The target is an iron-sulfur cluster assembly accessory protein.

Target sequence: MSIKVTDNAFKRVDELIKLESNPSLVLRVVVDGGGCSGFVYNYALVSSNDITKDDCIIEKDNIKVVIDEISQQLMVDCIIDFIEELGSSYFEIRNPLAKNKCGCGNSFSV

Starting antibody Fv, numbered sequentially along each chain: VH: QVQLVQSGAEVKKPGASVKVSCKASGYTFTNYFMHWVRQAPGQGLEWMGYIFAYIDFTKYNEKFKGKATMTSDTSASTAYMELSSLRSDDTAVYYCARPKDWDRAGLYWGQGTTVTVSS VL: DIVMTQSPSTLSASVGDRVTITCKASQSIIYPPAWYQQKPGKAPKLLISDASTLESGVPSRFSGSGSGTEFTLTISSLQPDDFATYFCQQLHNYVLTFGQGTKLEIK

Every structure and every change in binding described here comes from computation, not from measurement.

The first mutant carries VH Y54R, in CDR-H2, where the tyrosine rests against target residues F39, L74 and V110. It is predicted to bind far more weakly than the starting design, which remains the incumbent. No reliable placement on the target emerges. The likely reason is that these hydrophobic side chains suit an aromatic ring and offer nothing to offset the cost of burying a charge.

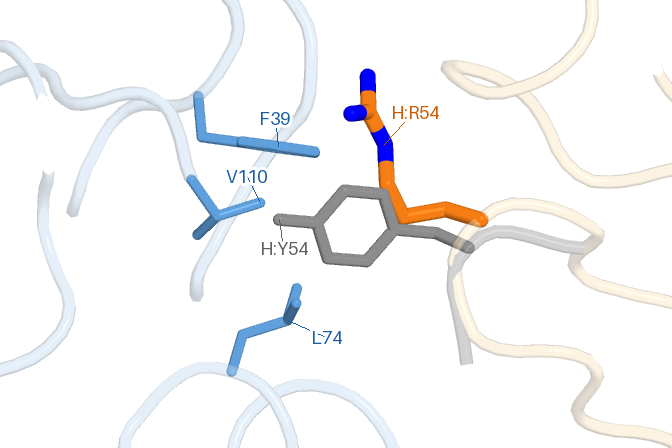
VH Y54R beside target F39, L74 and V110, with the old side chain in gray, the new one in orange and the target's residues in blue. Only one of the repeated predictions is pictured each time, with dashes for its possible hydrogen bonds; only those that persist from model to model count as bonds in the text.

The next mutant combines VH F57T in CDR-H2 with VL I30R in CDR-L1. The phenylalanine lies against target E69 and I70, while the isoleucine only grazes target V46 and D50. Predicted affinity increases, and the double mutant becomes the incumbent. VL R30 forms a salt bridge with target D50, although it also sits near the positive target R28. VH T57 keeps just a light touch on target I70. Elsewhere, VH N31 gains contact with target F39, and VH K59 loses its salt bridge to target E69. The new ion pair plausibly outweighs the losses, but the effects of the two substitutions cannot be separated.

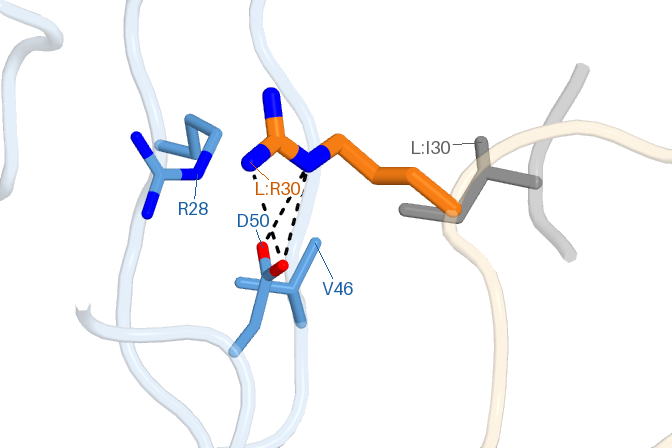
VL I30R with target R28, V46 and D50.

VH I55Q puts a polar amide in place of a CDR-H2 isoleucine that contacts target I70 and Q73. This mutant scores far below the incumbent and is set aside. Its bound arrangement is uncertain, but glutamine is probably too polar to cover the hydrocarbon surface of target I70 as well as isoleucine does.

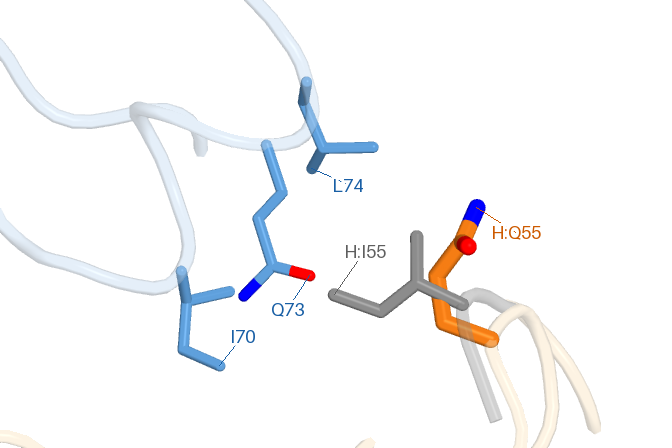
VH I55Q laid onto the incumbent's pose, with target I70, Q73 and L74.

VH F33L, in CDR-H1, is paired with VL Y94M, in CDR-L3. Both original rings press against target I70, and the tyrosine also contacts and hydrogen-bonds to target D68. Predicted binding is greatly reduced, and neither substitution is kept. There is no dependable model of the complex. Removing aromatic packing along with a hydrogen-bonding hydroxyl could explain the drop, though this mutant cannot apportion it.

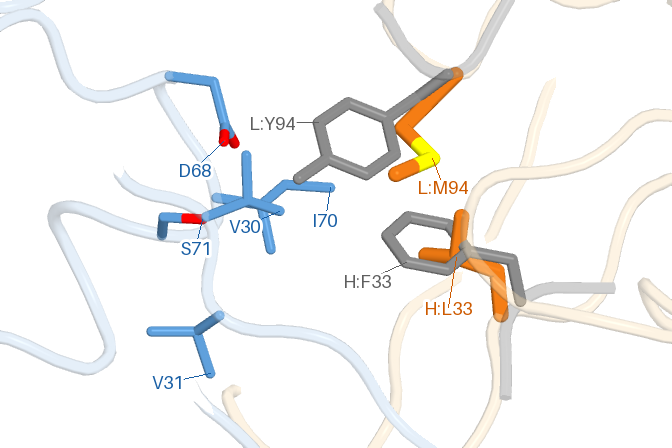
VH F33L and VL Y94M with target V30, V31, D68, I70 and S71.

VL V95I slightly enlarges a CDR-L3 residue that has no persistent contact with the target. Predicted binding is essentially unchanged, and the incumbent keeps its valine. Isoleucine does not engage the target either, which presumably explains why the extra carbon matters so little.

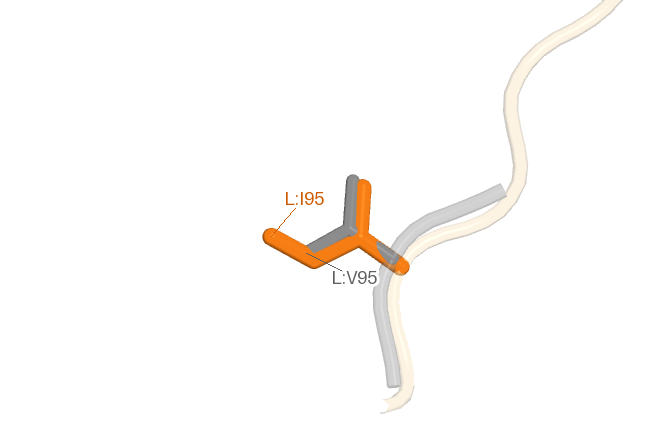
VL V95I, with no target residue close enough to be drawn.

VH F33V exchanges the ring lying against target I70 for a small branched side chain, this time with VL Y94 intact. Predicted affinity decreases sharply, so the phenylalanine stays. The mutant cannot be placed on the target with confidence. Since valine is also hydrophobic, the result suggests that this position needs the reach or flat face of the ring as well.

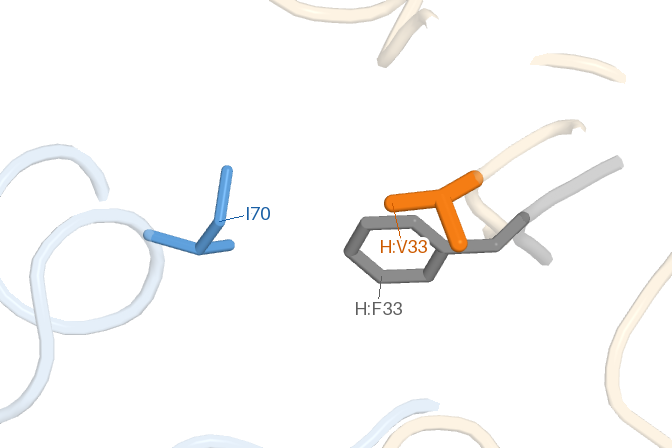
VH F33V beside target I70.

VL R30E reverses the charge of the arginine that pairs with target D50 and lies near target R28. The mutant is predicted to bind more weakly, and arginine is retained. Glutamate makes no lasting contact: it gives up the salt bridge without forming a replacement with target R28. Of the two charged neighbors, target D50 therefore appears to be the more useful partner.

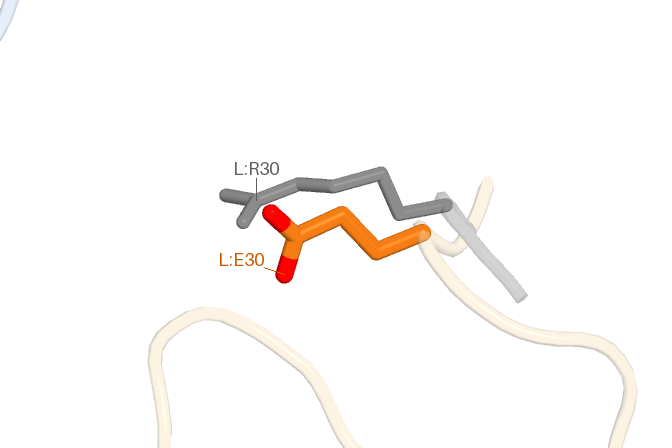
VL R30E with the incumbent laid onto the mutant's pose and no target residue close enough to be drawn.

In CDR-H3, VH W102N replaces a tryptophan that spreads over target V31, D32, G33, F39 and L74. The mutant scores above the incumbent and takes its place. The tryptophan's packing gives way to a backbone hydrogen bond with target D32, and other residues gain contacts. VH N31 hydrogen-bonds to the backbone of target G38, VH Y32 settles against target G33, and VH D103 meets target V30. A smaller, polar residue may let the surrounding loops fit more closely against this glycine-rich stretch. A side chain that touches a broad surface is not necessarily the best occupant of its position.

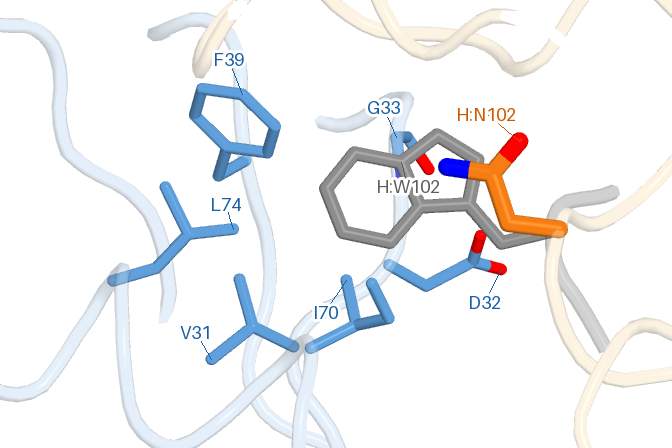
VH W102N with target V31, D32, G33, F39, I70 and L74.

VH N102L swaps that asparagine, with its backbone hydrogen bond to target D32, for a nonpolar residue of similar size. Predicted binding is reduced, and asparagine is carried forward. Leucine preserves the backbone bond and packs against target D32, G33 and F39, but VH N31 loses its bond to target G38 and VH Y32 its packing on target G33. Like tryptophan, leucine seems to make its own contacts at the expense of the overall fit.

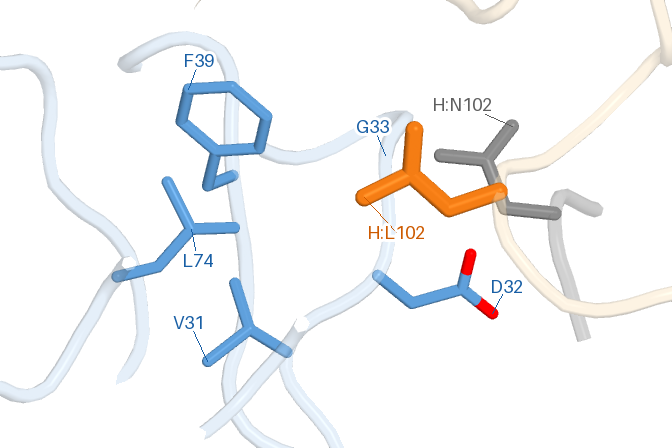
VH N102L with target V31, D32, G33, F39 and L74.

VH F33M and VL Y94M together place methionines where aromatic rings meet target I70 and where the tyrosine hydrogen-bonds to target D68. This mutant is predicted to bind much more weakly, and the incumbent stands. No convincing complex is obtained. Flexible methionines probably reproduce the rigid rings poorly, and the hydroxyl is missing again, but the share due to each substitution is unknown.

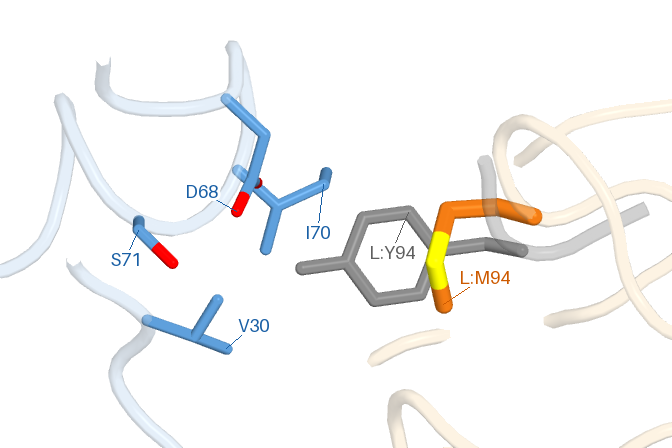
VL Y94M laid onto the incumbent's pose, with target V30, D68, I70 and S71.

VH L107I moves the branch point of a CDR-H3 side chain that makes no sustained contact with the target. The mutant scores about level with the incumbent and is not adopted. Isoleucine likewise stays out of the interface, so this conservative exchange probably leaves the binding surface much as it is.

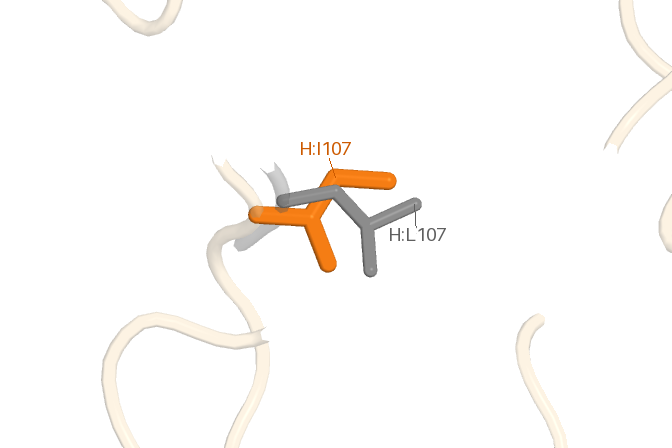
VH L107I, with no target residue near enough to be shown.

VH D101H replaces a CDR-H3 aspartate that sits close to another negative charge, target D32. Predicted binding is improved, making this mutant the incumbent. Histidine forms a hydrogen bond with target D32. The gain likely comes from removing a repulsion and supplying an attraction in the same place.

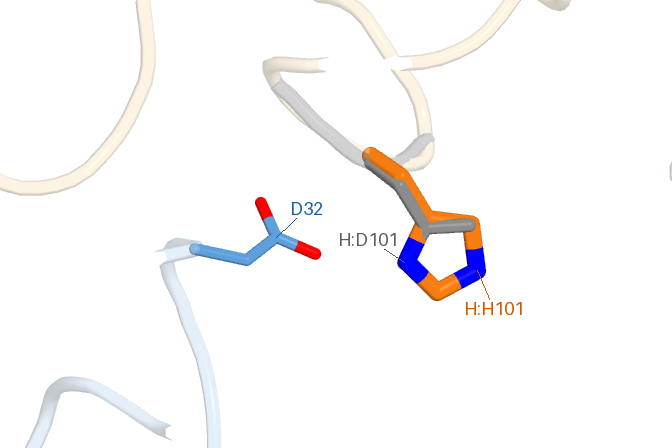
VH D101H beside target D32.

VH I55M is combined with VH R104N. The isoleucine rests on target I70 and Q73, while the CDR-H3 arginine only brushes target D32 and N42. Predicted affinity decreases, and both substitutions are dropped. Methionine reaches the same partners as isoleucine, whereas asparagine has no stable contact. The cost could lie in the greater flexibility of methionine, the loss of a positive charge near target D32, or both.

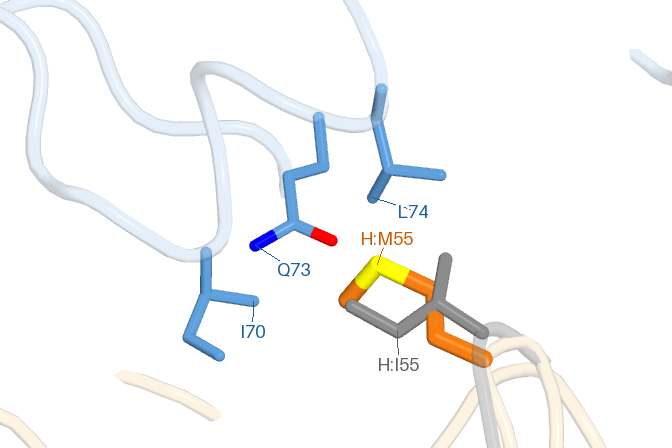
VH I55M with target I70, Q73 and L74.

VH Y32V shortens a CDR-H1 residue that lies against target G33 and hydrogen-bonds to its backbone. Predicted binding is about the same, and the incumbent keeps tyrosine. Valine scarcely reaches target G33, VH N31 loses its bond to target G38, and VH I55 loses its packing against target I70. The contacts do not explain the neutral outcome, which cautions against treating every modelled interaction as essential.

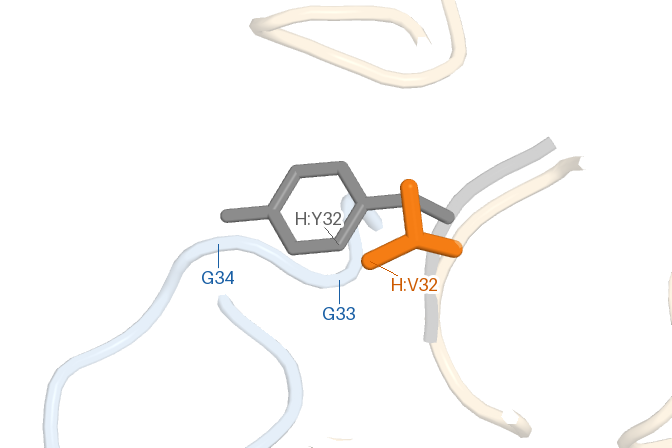
VH Y32V with target G33 and G34.

VH N102K and VL Y94N alter both CDR3 loops. The original asparagine has a backbone hydrogen bond to target D32, and the tyrosine hydrogen-bonds to target D68 while covering it and target I70. The mutant scores far below the incumbent and is discarded. Its position on the target is unresolved. Asparagine may be too short to stand in for tyrosine, or lysine too long for VH position 102, and either could account for the loss.

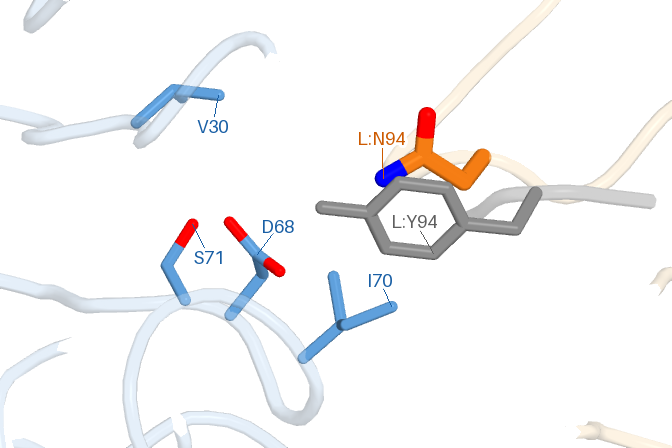
VL Y94N with target V30, D68, I70 and S71.

VH D103R reverses the charge of a CDR-H3 aspartate that touches target V30 and lies near the negative target D32. Predicted affinity decreases steeply, and aspartate is retained. Arginine still touches target V30 but forms no salt bridge with target D32. Meanwhile, VH N31 loses its bond to target G38, and VH Y32 loses both its bond and its packing at target G33. Similar losses are tolerated in VH Y32V, so they are unlikely to be the whole explanation; the bulky arginine may disturb the fit more broadly.

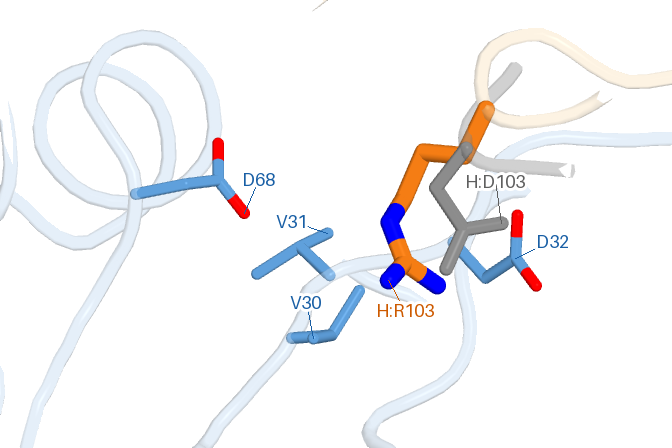
VH D103R with target V30, V31, D32 and D68.

The best design of the series thus carries VH F57T, D101H and W102N together with VL I30R. It is predicted to bind far more tightly than the starting design, and its interface is modelled with moderate confidence.

Final sequence: VH: QVQLVQSGAEVKKPGASVKVSCKASGYTFTNYFMHWVRQAPGQGLEWMGYIFAYIDTTKYNEKFKGKATMTSDTSASTAYMELSSLRSDDTAVYYCARPKHNDRAGLYWGQGTTVTVSS VL: DIVMTQSPSTLSASVGDRVTITCKASQSIRYPPAWYQQKPGKAPKLLISDASTLESGVPSRFSGSGSGTEFTLTISSLQPDDFATYFCQQLHNYVLTFGQGTKLEIK

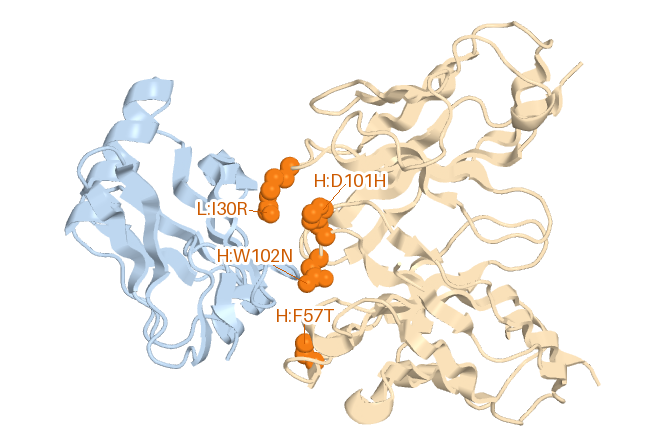
The whole final complex, with the target in pale blue, the binder in pale orange and the side chains that differ from the start as orange spheres.

The predictions favor a binder that covers the target's hydrophobic residues F39, I70, L74 and V110 with aromatic and branched nonpolar side chains. Single substitutions support phenylalanine at VH 33, tyrosine at VH 54 and isoleucine at VH 55. VH F52 shares this surface but is untested. VL Y94 adds a hydrogen bond to target D68 and appears worth keeping, although it is changed only in double mutants.

Around that patch, the predictions favor well-placed polar residues: histidine at VH 101 and a compact asparagine at VH 102 facing target D32, and arginine at VL 30 facing target D50. Threonine is acceptable at VH 57, while the substitutions tried at VH 32, VH 107 and VL 95 make little difference. The changes to avoid are charged, polar or undersized replacements in the hydrophobic patch, an acid at VL 30, large hydrophobic residues at VH 102, and arginine at VH 103, where aspartate is preferred despite the like charge nearby.